# Replacements in a nanobody against a phage protein

The target is a phage protein: MTQDEYKHLEPSKCTLYSGGLKGAEAEFGKNAEAWGVNEVNFSYKGHQMERVKDVRVLSEEELKQGDISMTIVSKRLGRNFSEAERIRRVIQCIFHMVNNGHQIFAIGWINEDGTVKGGTGWAVELGKFFNRPVHVFDQDREKWFTWKGGVWVEDTPRIQYETFVGTGTRNLTDAGYKAIKELFERSFG

The starting nanobody, numbered sequentially along its chain: EVQLVESGGGVVQPGGSLRLSCAASGFDSSGYSSYWYRQAAGIERELIASITPEGYPLYVDSVKGRFTISRDNSENTMYLQMNSLRAEDTGLYYCAKKLGPEGGHPPRGRRKEYWGQGTLVTVSS

This is the structural model for those sequences.
């Protein structure tokens, strides 16, 4: 087995920022726990969560901070403001994930225009806007892609920063589950 | 001397109810995330319910609607009300406490999870 010149991170010094929702986020959390990576799962009062570990319930004032992301991303995507209003609380939490986690990992589907389908696309676009390392596993192509120079480039990413976001679709496929597991194995194994 | 002591386990018929208690001593646990775990024979211990430092209860799907977690900070005690019990709820029930996240930061220091010794719940005809 060939060793990379990969920076070795201690799992116990790393933090996963996520939302604990069904699908990708809960699966990221399970893998973080299995490897001893710290978790912070941002939520709001009354939210339905799948992952109930290390939850931080945001105050109304903290949630309002996330409204900045709605303005930024809506303009960049040309998305319907009504759509943003329907999932506003989740988008507010996504702001806090991206504000705290440097490296962005998402599971979903890359659209023809380079955006990512659904609410997951908000995290991805915030990551692009803030010049973060952004990685998406496309569940149809069953490959990871990294955003470089305005395009998606096929890649095999590793967790290289102590703070990272793990997010994505509620509708995880078998390939998506495997992608998350393999990401942690490549990064900490 | 930090100690968590569970009580309230016992034998109950399917459809019955039990209330578990977890009394903490040796520290003020009000700033901690509190958890209930259960362990059936031959199975890994599973997290089933939590209450955040802010006081918000959270549940896994298998117990949602049937179990209620609560706490009384003045008595340094938390509870698990278990209703509509099923045979698959049989197991050893543990309480655990750890410092919760503060702001965007994980808990600092070398603080360990504190665990109780467990209380047995048996749901049997």

Every structure and binding outcome here comes from prediction, not measurement.

## G104S+P106Q

In the binder's CDR3 loop, G104 makes a backbone hydrogen bond to target Y17, and P106 rests against target T15 and N38. Replacing both leaves the predicted hold on the target tighter.

The backbone of S104 now bonds to target N100, and Q106 lies against target V40. Further along, binder R108 forms a salt bridge with target E162, while binder G109 and R111 bond to the target backbone at S12 and E39. The loop seems to settle differently, though neither replacement can be credited alone. This mutant becomes the template, the design that later mutants build on.

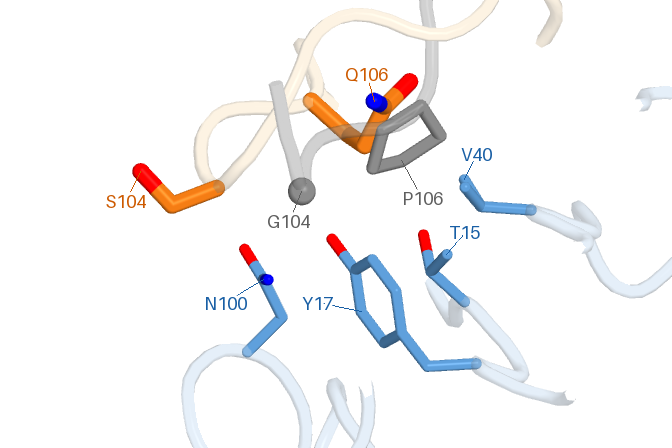
G104S+P106Q, with old side chains in gray overlaid on the new pose, new ones in orange, and target T15, Y17, V40 and N100 in blue. Only one of the repeated predictions is pictured each time, with dashes for its possible hydrogen bonds; the text goes by what most predictions agree on, which may be fewer bonds.

## S50D+R108H

S50, in CDR2, hydrogen-bonds to the backbone of target V52, while R108 touches target K13 and pairs with E162. Calculations indicate that these replacements strongly disfavor complex formation.

No reliable pose emerges. Aspartate may bury a charge against the target backbone, and the shorter, mostly neutral histidine is unlikely to keep the salt bridge.

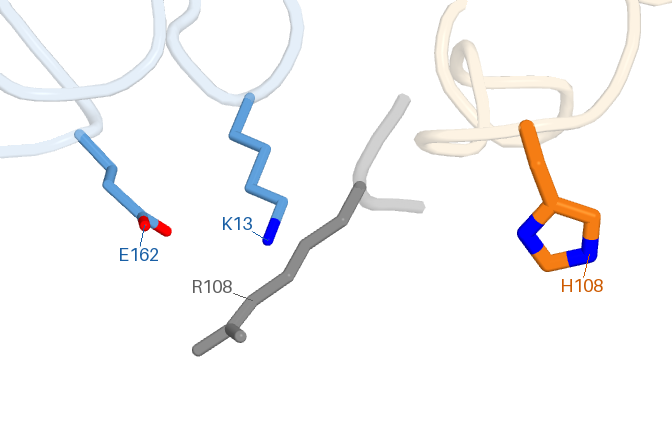
R108H overlaid on the template's pose, with target K13 and E162.

## G103Y+G109S

In CDR3, G103 grazes target F42 and R56, and G109 shares a backbone hydrogen bond with target S12. The double mutant is predicted to underperform the template.

Neither new residue holds a steady contact, and the binder shifts. Its R108 and R111 find target S12 and N38, but contacts with target V55, V40 and E162 are lost. The loop may need the flexibility of at least one of these glycines.

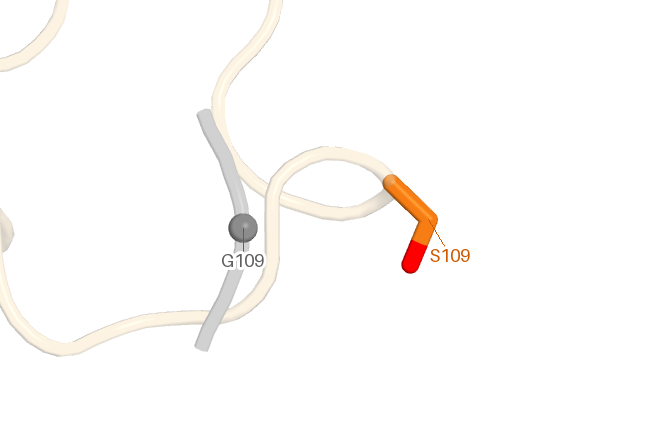
G109S, with the old binder overlaid on the new pose.

## S50T

Binder S50 bonds to the backbone of target V52. If it becomes threonine, binding is expected to be better.

T50 keeps that bond, and binder E54 gains contact with target V57. Threonine preserves the hydroxyl and adds a methyl group, which may steady CDR2 against the target. S50T joins the template.

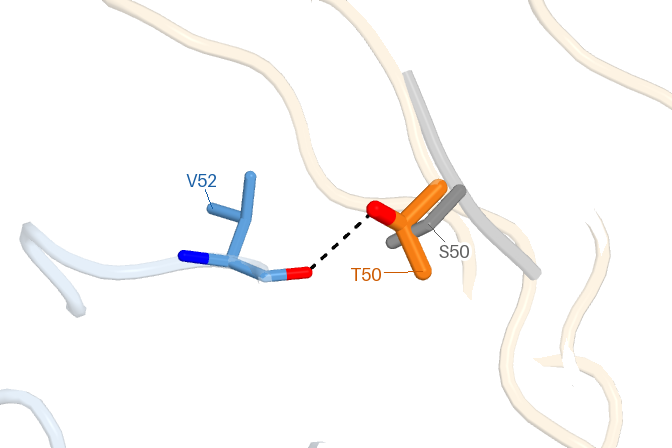
S50T beside target V52.

## E54Q+Y56L

In CDR2, E54 forms a salt bridge with target R56 and both touches target V57 and bonds to its backbone. Binder Y56 leans on target K45 and V57. In the prediction, this mutant is far less able to bind.

It cannot be placed with confidence. Removing a charge and an aromatic ring together probably undermines this edge of the interface.

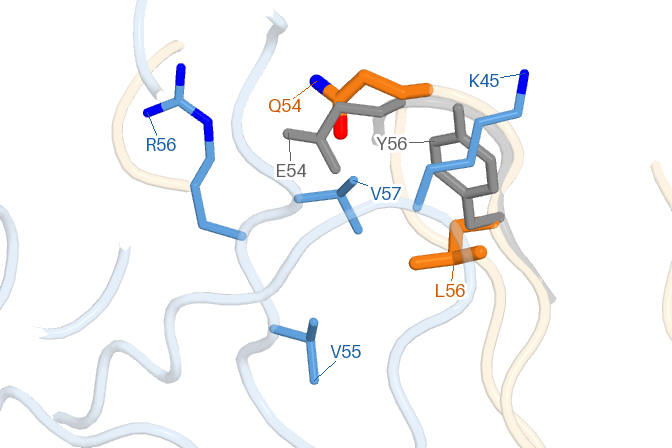
E54Q+Y56L overlaid on the template's pose, with target K45, V55, R56 and V57.

## P101L+Q106P

P101, in CDR3, sits against target V40, while Q106 now only brushes target T15 and Y17. The pair loosens the modelled hold.

L101 reaches target V40 and R56, and P106 meets target T15, but binder E54 loses its bond to the backbone of target V57. Extra contact in CDR3 may come at the expense of CDR2.

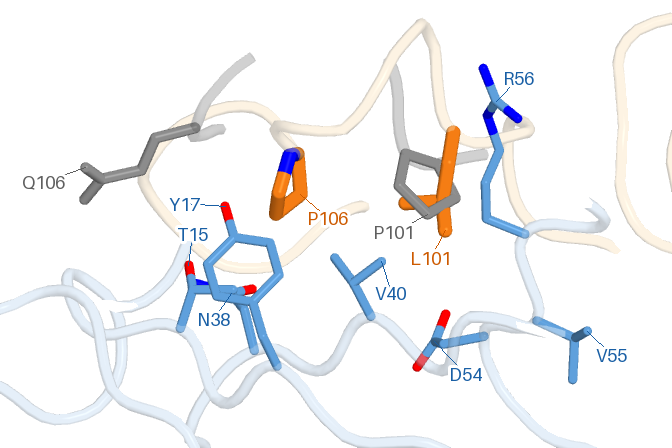
P101L+Q106P among target T15, Y17, V40 and R56.

## K98Q+Q106P

K98, at the base of CDR3, makes a salt bridge with target D54, and Q106 skims target T15 and Y17. By calculation, the replacements disfavor the complex.

Q98 keeps a hydrogen bond to target D54, P106 has no lasting partner, and binder P101 leaves target V40. Binder Y37 and E113 both engage target K53, apparently without making up the difference. The lost charge pair is a plausible cause.

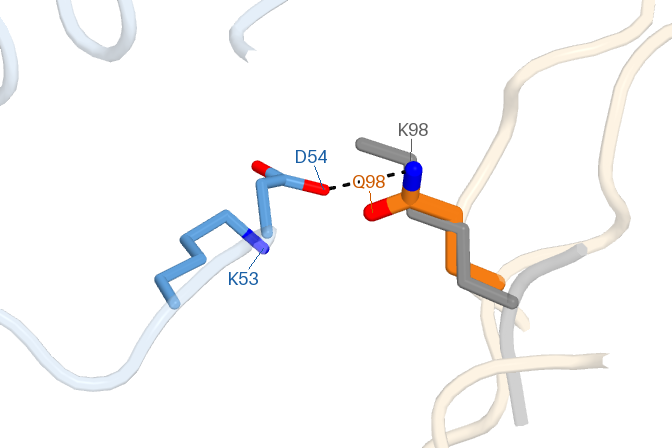
K98Q beside target K53 and D54.

## P101L

Here binder P101, which contacts target V40, is replaced alone. The mutant ranks below the template in predicted binding.

Leucine again touches target V40 and R56, and binder H105 picks up target Y17, F42 and N100. However, binder E54 lets go of target R56 and V57. The larger side chain may crowd that region, or the loop may miss proline's rigidity.

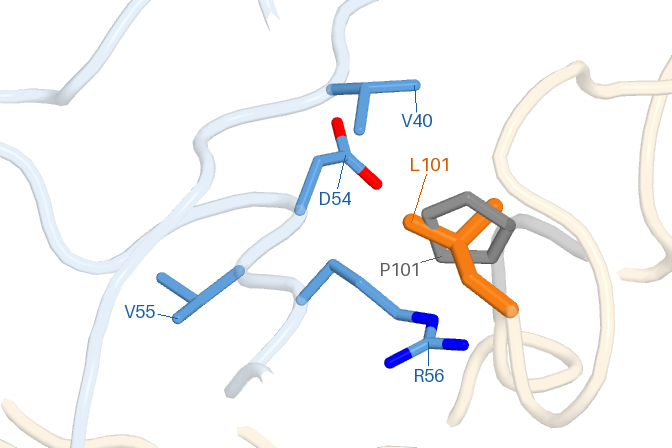
P101L with target V40, D54, V55 and R56.

## Y59S+Q106N

Both binder residues make only glancing contact: Y59, in CDR2, with target V52, and Q106 with target T15 and Y17. With these replacements, binding is expected to be much poorer.

No dependable pose results, which such faint contacts do not explain. Y59 might support the binder's own structure.

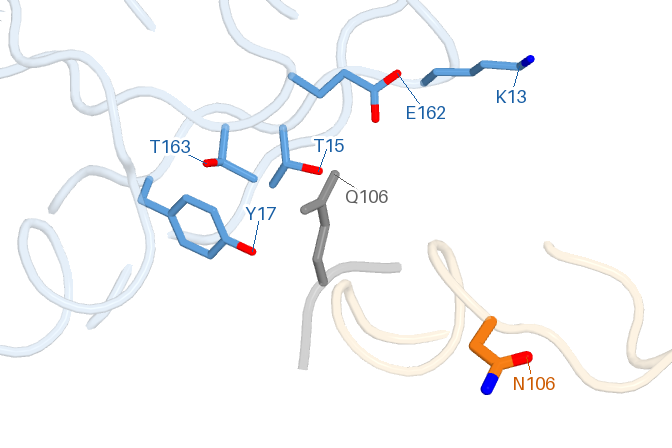
Q106N overlaid on the template's pose, with target K13, T15, Y17 and E162.

## L58A+P101A

L58, in CDR2, nestles against target M49, V52 and V55, while P101 covers target V40. The double alanine mutant is predicted to be much less able to bind.

Its position on the target is uncertain. Alanine is probably too small to cover these hydrophobic patches, though the two losses cannot be separated.

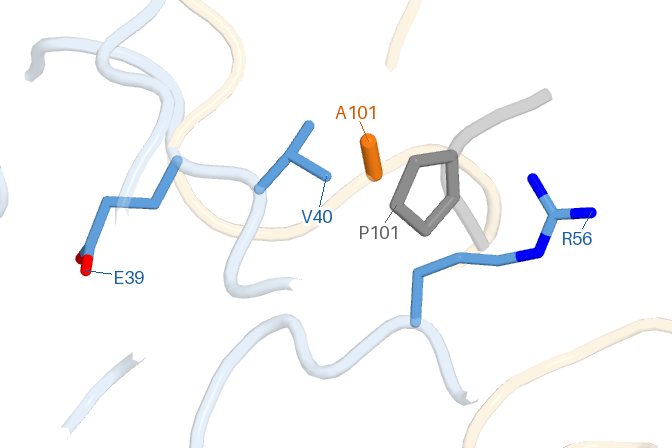
P101A overlaid on the template's pose, with target E39, V40 and R56.

## Y59M

Binder Y59 only just reaches target V52. Methionine leaves the computed hold about as it was.

M59 is equally peripheral. Binder Y37 and E113 gain contacts with target K53, while binder E54 loses target V57, and these changes may offset each other. The template keeps its tyrosine.

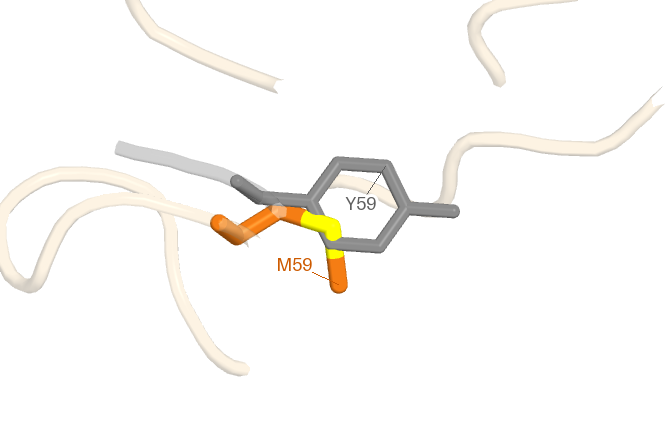
A close-up of Y59M.

## P101L+S104F

P101 rests on target V40, and S104 lightly touches target N100. Calculations indicate that this pair weighs heavily against complex formation.

No trustworthy pose is found. P101L alone costs less, which suggests that the bulky phenylalanine adds trouble, at least alongside leucine.

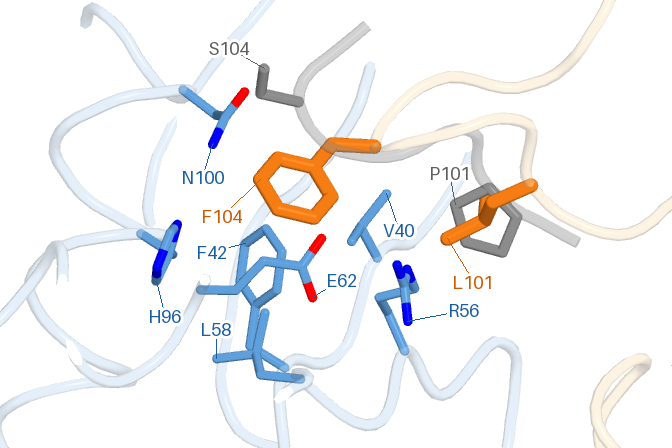
P101L+S104F with target V40, F42, R56 and N100.

## P101E+P107I

P101 contacts target V40, whereas P107, also in CDR3, has no consistent partner. This mutant is computed to fall short of the template.

E101 trades that packing for a hydrogen bond to target T15, and I107 remains unengaged. A charged side chain likely suits the valine poorly, and removing two prolines may slacken the loop.

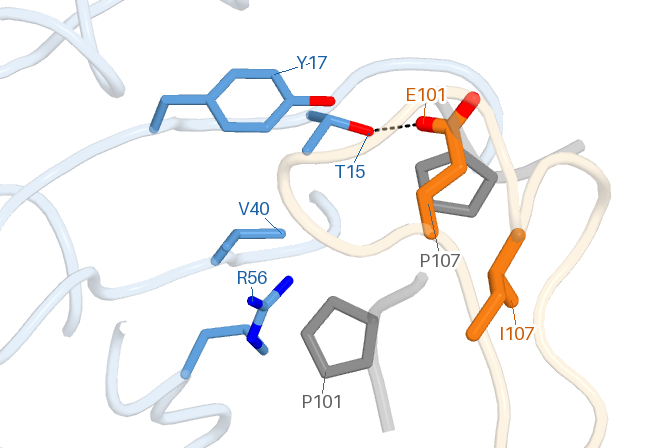
P101E+P107I with target T15, Y17, V40 and R56.

## T52L+S104L

In CDR2, binder T52 lies against target V55 and V57, while S104 grazes target N100. If both become leucine, predicted binding is far poorer.

The mutant has no well-defined placement. As with phenylalanine, bulk at binder position 104 may be hard to accommodate, although leucine's shape at 52 could also be responsible.

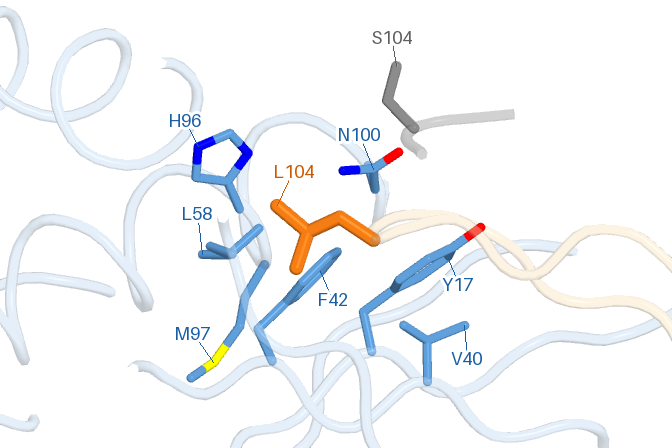
S104L overlaid on the template's pose, with target Y17, F42, H96 and N100.

## K98Y

Binder K98 pairs with the negative charge of target D54. Tyrosine is predicted to leave the nanobody less able to bind.

Y98 leans on target K53 and the pose moves. Binder T50 gains packing with target V52, but binder T52 and E54 lose contacts along target V55 to V57, and binder R111 approaches the like-charged target K53. Both replacements tried at 98 remove the salt bridge, suggesting that the charge matters.

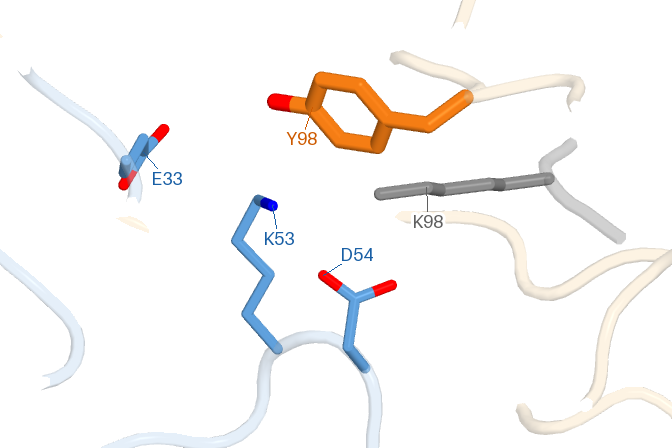
K98Y with target E33, K53 and D54.

## T52I+G103R

Binder T52 touches target V55 and V57, and G103 skims target F42 and R56. Together, the replacements tighten the predicted hold.

I52 sits against target V57. R103 forms a salt bridge with target E62 and, despite their shared charge, lies along target R56 and makes a backbone hydrogen bond to it. Binder Y37 and D61 bond to target K53 and Q48, and T50 adds packing with target V52, while binder E54 gives up target R56 and V57. The new salt bridge may outweigh the repulsion, but neither replacement is tested alone. Both enter the template.

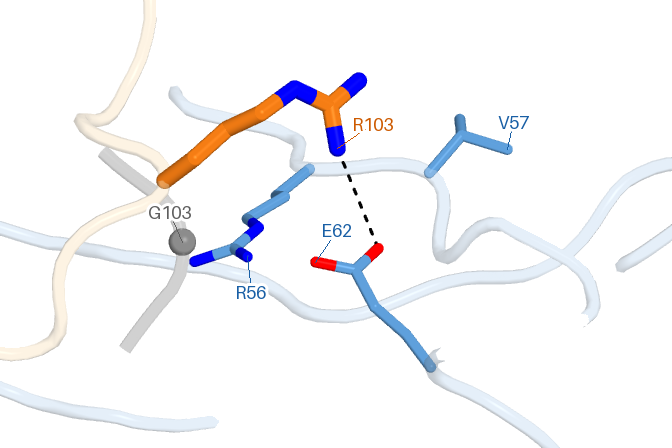
G103R with target R56, V57 and E62.

## T50I+Y59G

T50 touches target V52 and bonds to its backbone, while Y59 brushes target M49 and V52. By calculation, these replacements strongly disfavor the complex.

No credible pose remains. Isoleucine lacks the hydroxyl that serine and threonine offer, and glycine may destabilize the binder's strand at 59.

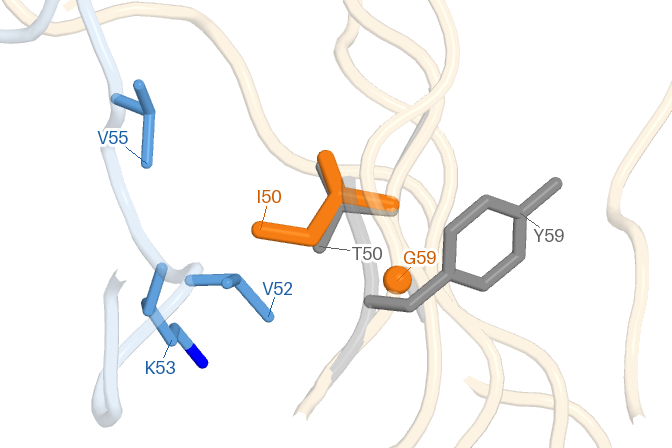
T50I+Y59G overlaid on the template's pose, with target V52, K53 and V55.

## Y56N

Binder Y56 lies along target K45 and hydrogen-bonds to the backbone of target G46. The mutant trails far behind the template in predicted binding.

It cannot be reliably positioned. Asparagine probably lacks both the reach and the flat surface of tyrosine, a reading consistent with the earlier mutant containing Y56L.

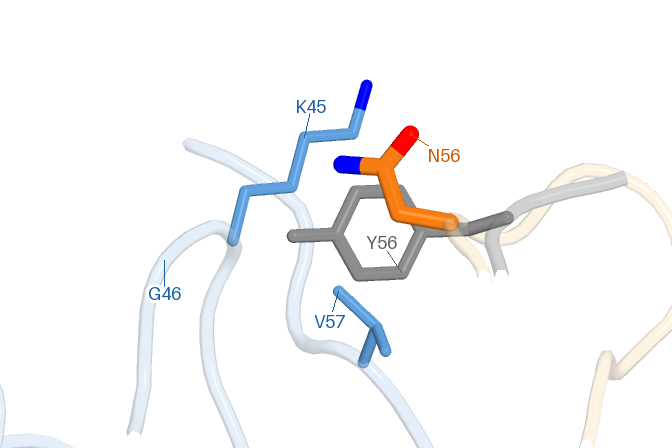
Y56N overlaid on the template's pose, with target K45, G46 and V57.

## What this target wants from a binder

The best design carries S50T+T52I+G103R+G104S+P106Q. Its predicted binding is far better than that of the start, and its modelled interface is moderately confident.

Its sequence is: EVQLVESGGGVVQPGGSLRLSCAASGFDSSGYSSYWYRQAAGIERELIATIIPEGYPLYVDSVKGRFTISRDNSENTMYLQMNSLRAEDTGLYYCAKKLGPERSHQPRGRRKEYWGQGTLVTVSS

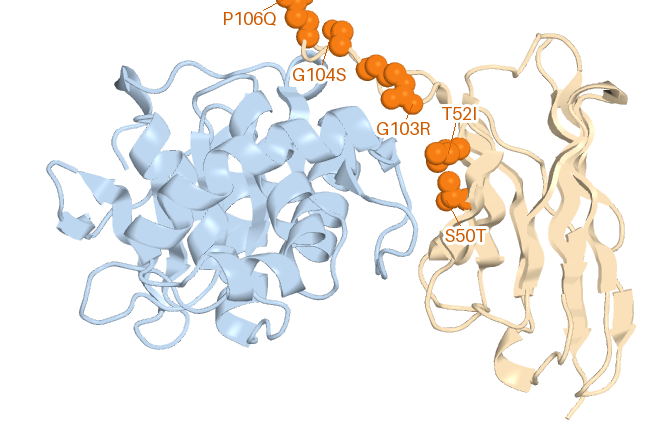
The final complex, with the target in pale blue, the binder in pale orange and side chains that differ from the start as orange spheres.

The predictions favor a binder that covers the target from K45 to V57. On the binder, Y35 and L47 lie against target K53, L58 covers target V52 and V55, and I52 meets target V57. They also favor a small hydroxyl side chain at binder position 50, preferably threonine, along with tyrosine at 56 and proline at 101. Single replacements support each of these three preferences.

Complementary charges surround this packing. Binder K98 and R111 pair with target D54, binder E113 with target K53, and binder R103 with target E62.

The predictions argue against removing the charge at binder position 98, the ring at 56 or the proline at 101. Less certainly, since the evidence comes from double mutants, they disfavor losing the hydroxyl at 50, shrinking L58 and placing large hydrophobic residues at 104. Position 59 tolerates methionine, but the same kind of evidence counts against serine or glycine there.